Designing a nanobody against glucose-inhibited division protein B

How can a binder cover greasy side chains without stranding the charged groups between them? That is the problem at this site on glucose-inhibited division protein B from Thioalkalivibrio, where aromatic, aliphatic and charged residues share a surface of strands and loops. All structures here are computed, and so is every verdict on binding; nothing is measured.

Target sequence: MQLGEKIVLKGINAVWLGLAMTALLVACGGERVSPVTLEQLAASAPAFNGELVETEGVVNRFDDPEHYWLEDDAINRVAVKPGSAVRDHLGENLRVVGRFSYHPEEGRRIEIDAAATAALRASP

Starting nanobody: QVQLQESGGGLVQAGGSLRLSCAASGSNISILDMGWYRQAPGKEREFVATIFFDGYINYADSVKGRFTISRDNAKNTVYLQMNSLKPEDTAVYYCAVIRQRGRGSVDYRYYWGQGTQVTVSS

Backbone model:
Amino acid sequence: MQLGEKIVLKGINAVWLGLAMTALLVACGGERVSPVTLEQLAASAPAFNGELVETEGVVNRFDDPEHYWLEDDAINRVAVKPGSAVRDHLGENLRVVGRFSYHPEEGRRIEIDAAATAALRASP
Amino acid sequence: QVQLQESGGGLVQAGGSLRLSCAASGSNISILDMGWYRQAPGKEREFVATIFFDGYINYADSVKGRFTISRDNAKNTVYLQMNSLKPEDTAVYYCAVIRQRGRGSVDYRYYWGQGTQVTVSS
């Protein structure tokens, strides 16, 4: 019970994985996306601070100044940026991937990863 | 069931400063849009400033550069720092929670505090 176990552990400096080793690690690597609900983000914002999250909600906005958020039926809300990533989806339920952050003064926000969010969309 | 209690009003000379506080209970202000409104005798209640749940801020033109809205989510309190006060700033100042009616709507419902009097003498 030796080798396999250690490799599984590894992700770590587990560079081990072979300096010479290649695409397989890249194909399996990459930052994990945590699927979360807006309710979870509202209840436990500090726990998700800095994480790459996948969530969904209805796109809404204010006009002055123009800014956007996602919200659910219980009015749990998370601000989203940039506005251009969601502007065409006002009133629609949208799944997004992005970097979640929480700041005591600015609240909860997601910086949308446009490429990852586009990859989520299954239909054109 | 959100409850709002304003404080910090009073009498001040023109050019002076006051800081209003609005302590909220019954809901966490980090998920709310909140603002300050004011009403002078015989006039309609008018907008002063809003701080949105995501930290965006808007001011009425008449107070830009003189008033600053802020909040402390840990204390569940919104503030209005009023500098360079003028006699025309005399009014009852109300803290409000602002709720959109429906998604994608600009129609709002307001939940008001009791108000605090600000009087600016010339």
């Amino acid at each position: 019970m030796q080798l396999g176990e250690k490799i599984v552990l590894k992700g770590i400096n587990a560079v081990w994985l072979g300096l010479a080793m290649t695409a397989l690690l890249v194909a399996c690597g990459g930052e994990r996306v945590s699927p979360v609900t807006l309710e979870q983000l509202a209840a436990s914002a500090p726990a998700f601070n800095g994480e790459l999250v996948e969530t969904e909600g209805v796109v809404n906005r204010f006009d002055d100044p123009e800014h956007y958020w996602l919200e659910d039926d219980a009015i749990n809300r998370v601000a989203v940026k940039p506005g251009s990533a969601v502007r065409d989806h006002l009133g629609e339920n949208l799944r997004v991937v992005g970097r979640f952050s929480y700041h005591p003064e600015e609240g909860r926000r997601i910086e949308i990863d446009a490429a990852a969010t586009a990859a989520l969309r299954a239909s054109p | 069931q959100v409850q709002l209690q304003e404080s910090g009003g009073g009498l001040v000379q023109a050019g002076g400063s006051l800081r209003l506080s609005c302590a909220a209970s019954g809901s966490n202000i980090s998920i709310l849009d909140m603002g300050w409104y004011r009403q002078a005798p015989g006039k309609e209640r008018e907008f002063v400033a809003t701080i949105f749940f995501d930290g965006y801020i808007n001011y009425a033109d008449s107070v830009k550069g003189r008033f600053t809205i802020s909040r402390d989510n840990a204390k569940n309190t919104v503030y209005l720092q009023m500098n360079s006060l003028k006699p025309e700033d005399t009014a009852v100042y109300y803290c409000a929670v602002i709720r959109q009616r429906g998604r994608g709507s600009v129609d709002y419902r307001y939940y008001w505090g009791q108000g605090t009097q600000v009087t600016v003498s010339s």

Numbering is sequential along each chain, with no antibody scheme. Mutations are always in the binder. Each variant is built from and compared with the incumbent, the best design so far.

1. Leu32 in CDR1 only grazes target Arg77. Does Leu32 to Gly do anything to binding? Prediction: yes, it weakens it. No reliable pose emerges. Leucine may support the loop's shape, which flexible glycine would loosen.

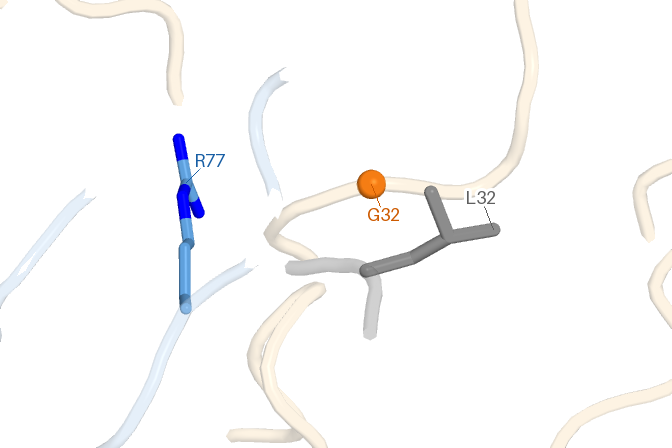
Binder Leu32 to Gly near target Arg77, with the old side chain gray, the new one orange and target residues blue. Dashes in these pictures mark polar contacts in a single prediction; the discussion ignores those that don't recur across predictions.

2. Ser30 in CDR1 brushes target Arg108. Does Ser30 to Gln improve the fit? Prediction: no, binding worsens. The complex cannot be placed with confidence, and serine's faint contact does not explain why.

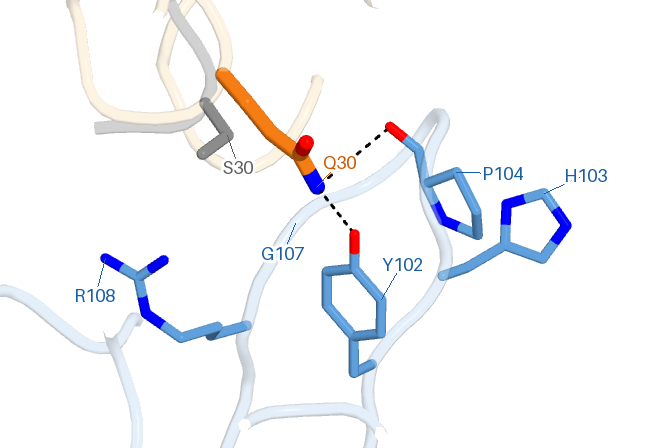
Ser30 to Gln, with target Tyr102, His103, Pro104, Gly107 and Arg108.

3. Ile57 in CDR2 lightly touches target Pro65, as Val106 in CDR3 does target Asp63. Are Ile57 to Gln and Val106 to Asn together harmful or helpful? Prediction: helpful, and both are carried forward. Gln57 still only grazes the proline, but Asn106 hydrogen-bonds to target Asp63, and binder Asn58 gains a bond to target Asp64. An amide plausibly suits a carboxylate neighbor better than valine does, though neither mutation is tested alone.

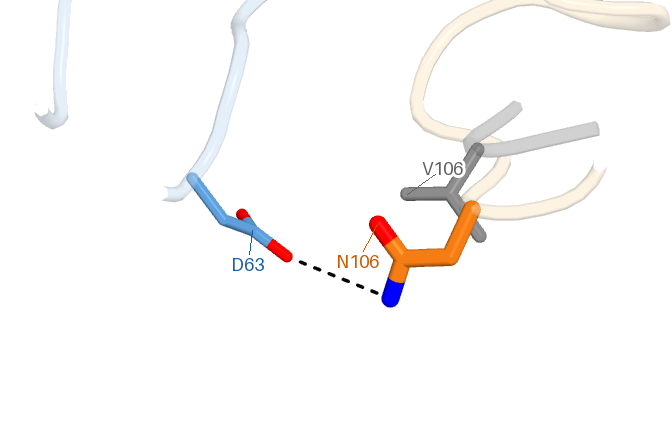
Val106 to Asn, with target Asp63.

4. Gln100 in CDR3 hydrogen-bonds to target Asn60 and the Arg61 backbone, and rests on target Phe62. Where does Gln100 to His stand? Prediction: behind the incumbent. Histidine lies against target Trp69 but makes neither bond, and binder Arg103 loses its salt bridge to target Glu71. The ring probably cannot reproduce the flexible amide's bonding geometry.

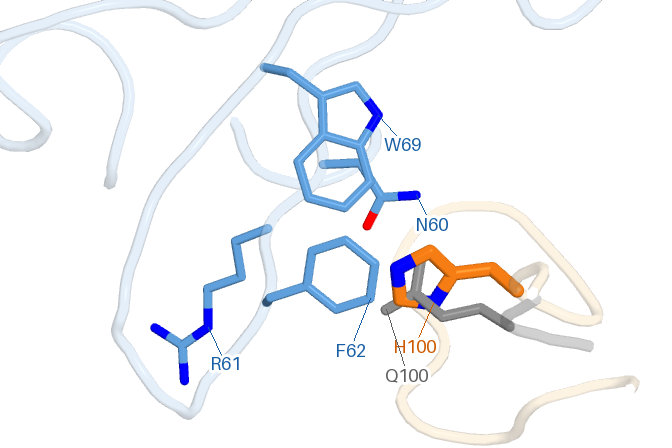
Gln100 to His, with target Asn60, Arg61, Phe62 and Trp69.

5. In CDR2, Asp54 contacts target Ala79, while Tyr56 covers target Pro65 and His67 and bonds to target Lys81. CDR3's Arg103 forms salt bridges with target Glu71 and Asp73. What word describes Asp54 to Asn, Tyr56 to Asn and Arg103 to His combined? Prediction: decline, a large one. Asn54 makes only glancing contacts, Asn56 keeps just the proline, and His103 trades the salt bridges for a hydrogen bond to target Asn60. Lost charge pairing and aromatic surface may both contribute.

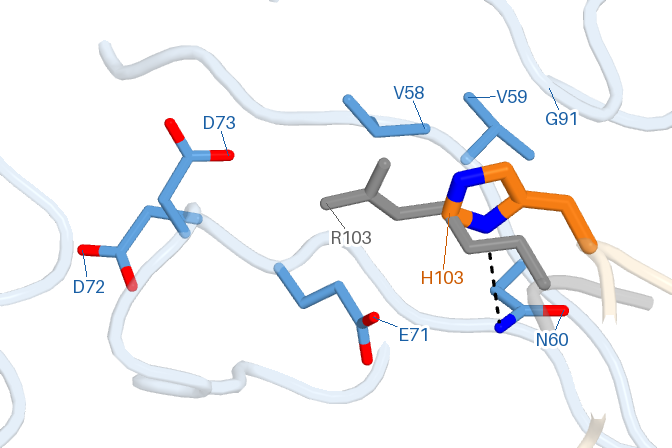
Arg103 to His, with target Val58, Asn60, Glu71, Asp73 and Gly91.

6. Phe53 in CDR2 sits against target Trp69, Arg77, Val78 and Ala79. Does Phe53 to Thr affect binding at all? Prediction: yes, it strengthens it greatly, giving a new incumbent. The pose shifts. Thr53 and binder Asp54 both lie against target Arg77 and make backbone hydrogen bonds to target Arg108, while binder Ile31 meets target Ile75. Despite its many contacts, the bulky ring may have blocked this arrangement.

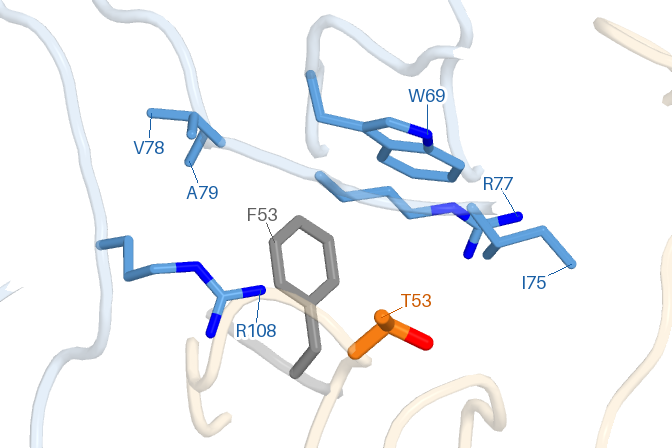
Phe53 to Thr, with target Trp69, Ile75, Arg77, Val78, Ala79 and Arg108.

7. Ile31 in CDR1 contacts target Ile75, Tyr56 contacts target His67, and Gln57 bonds to the backbone of target Glu105. Do Ile31 to Asp, Tyr56 to Trp and Gln57 to Ile improve complementarity? Prediction: no, binding worsens sharply. Trp56 spreads onto target Pro65 and Glu106, and Ile57 bonds through its backbone, but Asp31 finds no stable partner. Putting a charge beside a hydrophobic residue is one possible cause among three.

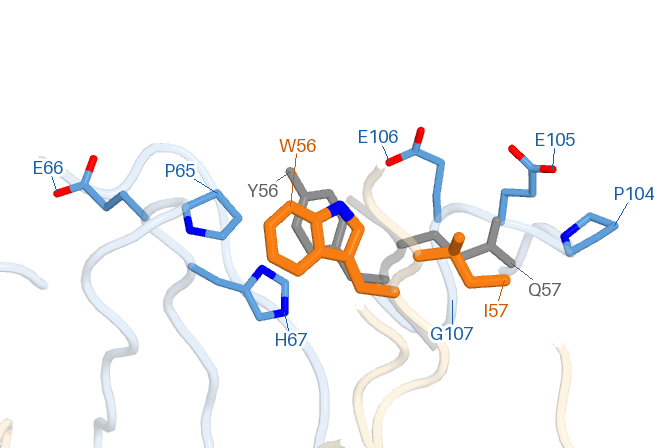
Tyr56 to Trp and Gln57 to Ile, with target Pro65, His67, Glu105 and Glu106.

8. Ile31 still rests on target Ile75, and Gln57 on target Glu105. Do Ile31 to Val and Gln57 to Val harm or help? Prediction: neither; they are roughly neutral and are not kept. Val31 preserves the hydrophobic contact, while Val57 loses the hydrogen bond, which therefore seems dispensable here.

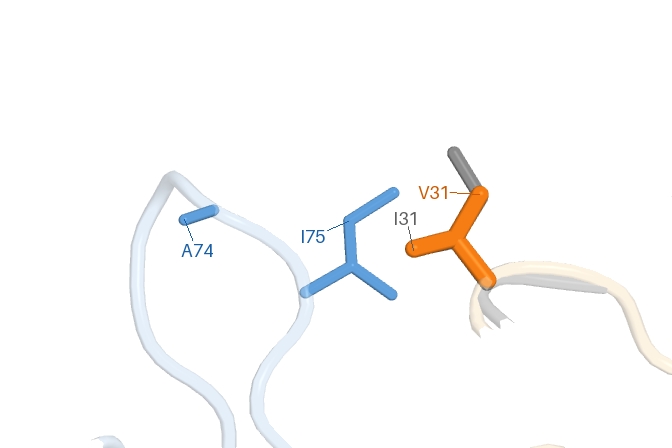
Ile31 to Val, with target Ala74 and Ile75.

9. Asn28 in CDR1 has no lasting contact with the target. How does Asn28 to Thr compare? Prediction: about level with the incumbent, which stays. Threonine also finds no partner, as expected away from the interface.

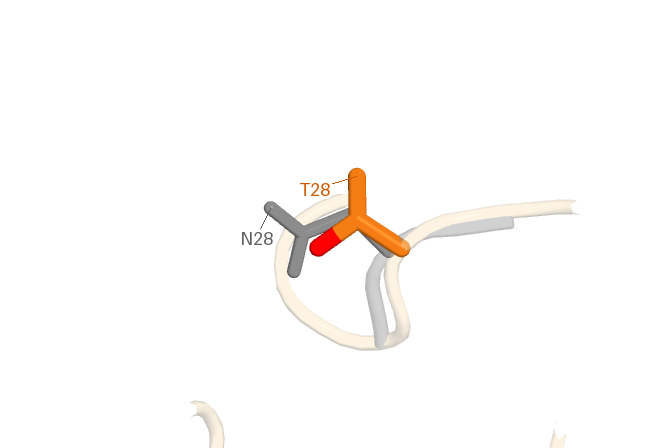
Asn28 to Thr, with no target residue near enough to draw.

10. Phe52 in CDR2 touches target Phe62, Pro65 and His67, and Thr53 touches target Arg77. Tyr108 in CDR3 contacts target Phe62 and bonds to the backbone of target Asp63. What follows from Phe52 to Leu, Thr53 to Ile and Tyr108 to Phe? Prediction: improvement, so all three are kept. Leu52 retains both aromatic partners, Ile53 keeps threonine's contacts, and Phe108 keeps only target Phe62. Binder Asp33 now reaches that ring too, and Gln57 adds bonds to the target backbone at Pro104 and Glu105. The group may seat better as a whole.

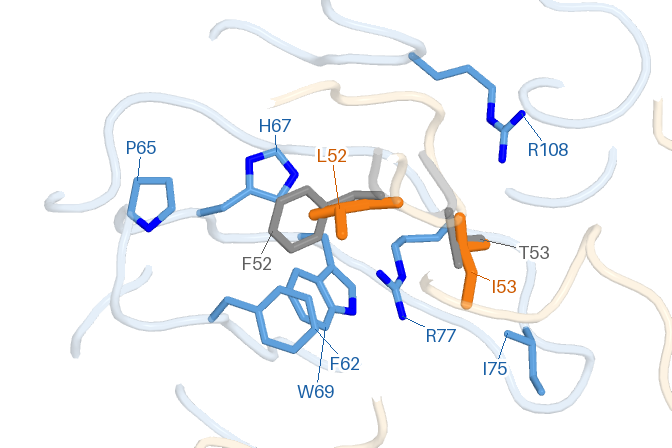
Phe52 to Leu and Thr53 to Ile, with target Phe62, Pro65, His67, Arg77 and Arg108.

11. Leu52 nestles against target Phe62 and His67. Does Leu52 to Arg matter to binding? Prediction: yes, it weakens it severely. No dependable pose is found. A long, charged side chain is probably hard to bury among these rings.

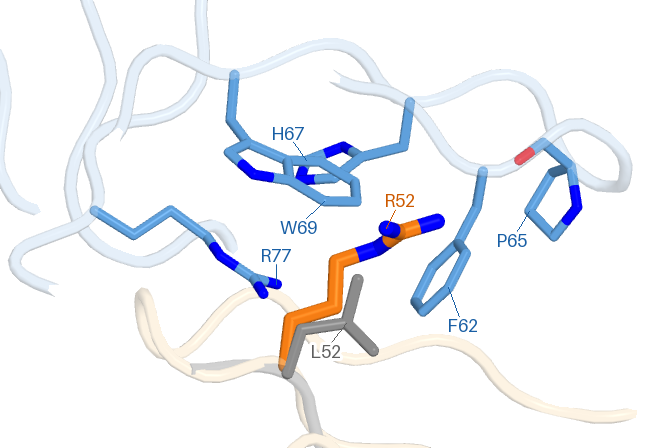
Leu52 to Arg, laid onto the earlier pose, with target Phe62, His67, Trp69 and Arg77.

12. Ile31 meets target Ile75, Leu52 meets target Phe62 and His67, and Asp54 bonds to target His67 and the Arg108 backbone. Do Ile31 to Met, Leu52 to Phe and Asp54 to Glu make a better match? Prediction: no, binding worsens. Met31 keeps its contact, Phe52 adds target Trp69, and Glu54 gains a salt bridge to target Arg77. However, binder Ile53 and Gln57 each lose a hydrogen bond to the target backbone, suggesting that the larger side chains disturb CDR2's seating.

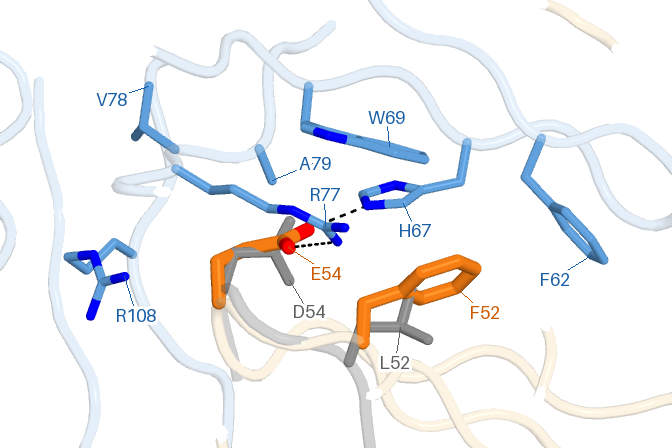
Asp54 to Glu and Leu52 to Phe, with target Phe62, His67, Trp69, Arg77 and Arg108.

13. Ile53 leans on target Arg77, and its backbone bonds to target Arg108. Is Ile53 to Arg harmful or helpful? Prediction: very harmful. Both contacts survive, but a positive charge now sits close to target Arg77, making repulsion the likely cause.

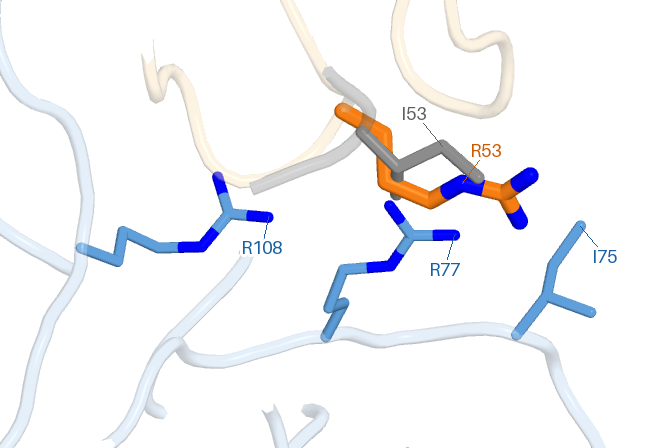
Ile53 to Arg, with target Ile75, Arg77 and Arg108.

14. Asp33 in CDR1 forms a salt bridge with target Arg77 and touches target Phe62. Gly55 in CDR2 skims the target from Pro104 to Gly107. Where do Asp33 to Tyr and Gly55 to Leu leave the design? Prediction: far behind the incumbent. The model settles on no trustworthy pose. Either the lost charge pair or crowding at the glycine could be responsible.

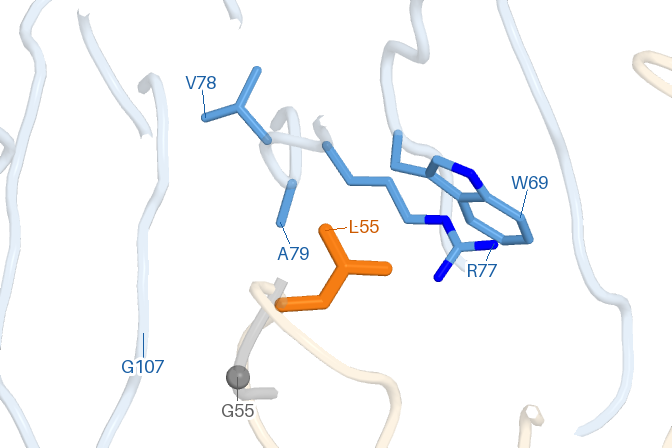
Gly55 to Leu, with target Trp69, Arg77, Val78, Ala79 and Gly107.

15. Leu52 contacts target Phe62 and His67, and Asn106 hydrogen-bonds to target Asp63. Which word sums up Leu52 to Phe with Asn106 to Val? Prediction: decline. Phe52 keeps both partners, but Val106 cannot make the bond, and binder Asp33 and Gln100 lose touch with target Phe62. This fits the earlier gains with leucine and asparagine without separating their roles.

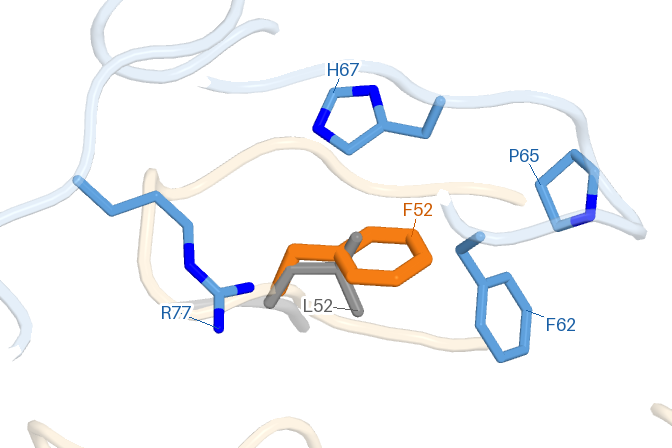
Leu52 to Phe, with target Phe62, Pro65, His67 and Arg77.

16. Asp54 bonds to target His67, Gln100 bonds to target Asn60 and Arg61, and Arg103 lies on target Val58 and Asn60. Do Asp54 to Trp, Gln100 to His and Arg103 to Phe change binding? Prediction: yes, they weaken it greatly. No convincing pose remains. Three rings probably disrupt the polar contacts, and His100 has already fared poorly alone.

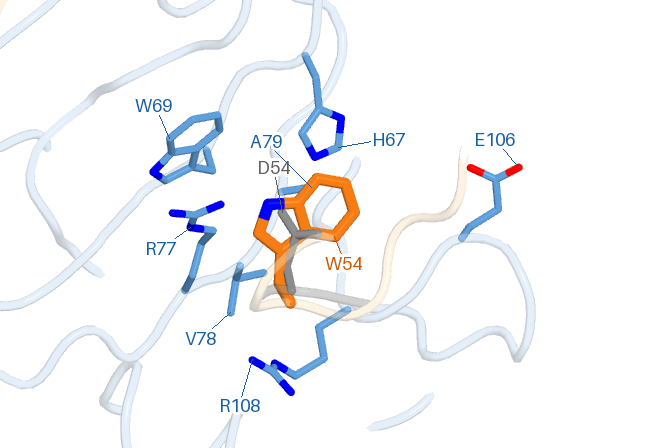
Asp54 to Trp, laid onto the earlier pose, with target His67, Trp69, Arg77, Ala79 and Arg108.

17. Ile53 meets target Arg77 with its side chain and target Arg108 with its backbone. Does Ile53 to Gly improve the fit? Prediction: no, binding is much worse. The backbone bond persists, but the side-chain contact vanishes. This position apparently needs some bulk, though less than phenylalanine's.

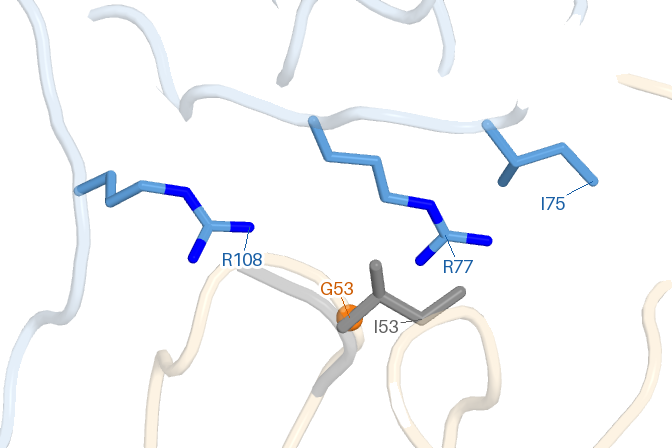
Ile53 to Gly, with target Ile75, Arg77 and Arg108.

18. Gly104 in CDR3 hydrogen-bonds through its backbone to target Asn60. Does Gly104 to Asp hurt or help? Prediction: it hurts badly. The pose becomes uncertain, perhaps because this close approach needs glycine's small size or backbone freedom.

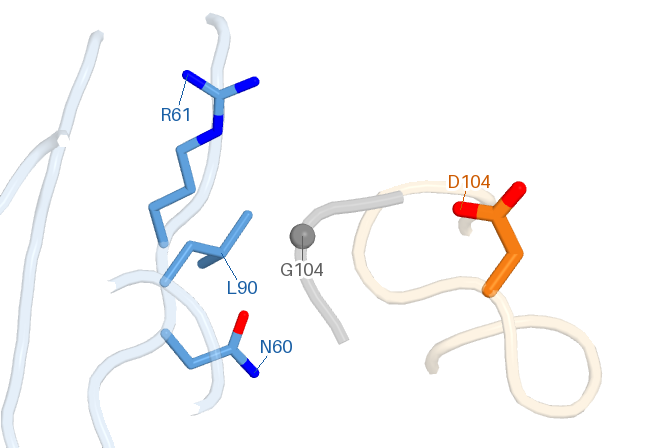
Gly104 to Asp, laid onto the earlier pose, with target Asn60, Arg61 and Leu90.

The best design is variant 10, which carries Leu52, Ile53, Gln57, Asn106 and Phe108. It is predicted to bind far better than the starting nanobody, with a confidently modelled interface.

Final nanobody: QVQLQESGGGLVQAGGSLRLSCAASGSNISILDMGWYRQAPGKEREFVATILIDGYQNYADSVKGRFTISRDNAKNTVYLQMNSLKPEDTAVYYCAVIRQRGRGSNDFRYYWGQGTQVTVSS

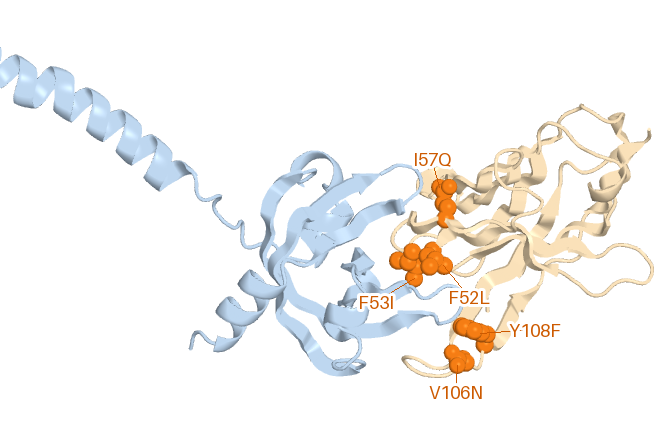
The final complex, with the target pale blue, the binder pale orange and side chains that differ from the start as orange spheres.

What does this target want? Around target Arg77, the predictions favor a compact, branched, uncharged residue at binder position 53, flanked in the interface by Asp33 and Asp54, with CDR2 bonding to the backbone of target Arg108. They favor hydrophobic cover for target Phe62 and His67 from Leu52, Tyr56 and Phe108, and isoleucine or valine at binder position 31 for target Ile75. In CDR3, they favor Gln100 and Gly104 facing target Asn60, and Asn106 facing target Asp63. Several of these preferences rest on combined mutations and are less certain.

The predictions argue against arginine at binder position 52 or 53, phenylalanine or glycine at 53, histidine at 100 and aspartate at 104. They also favor leaving Ser30 and Leu32 alone, although both hardly touch the target.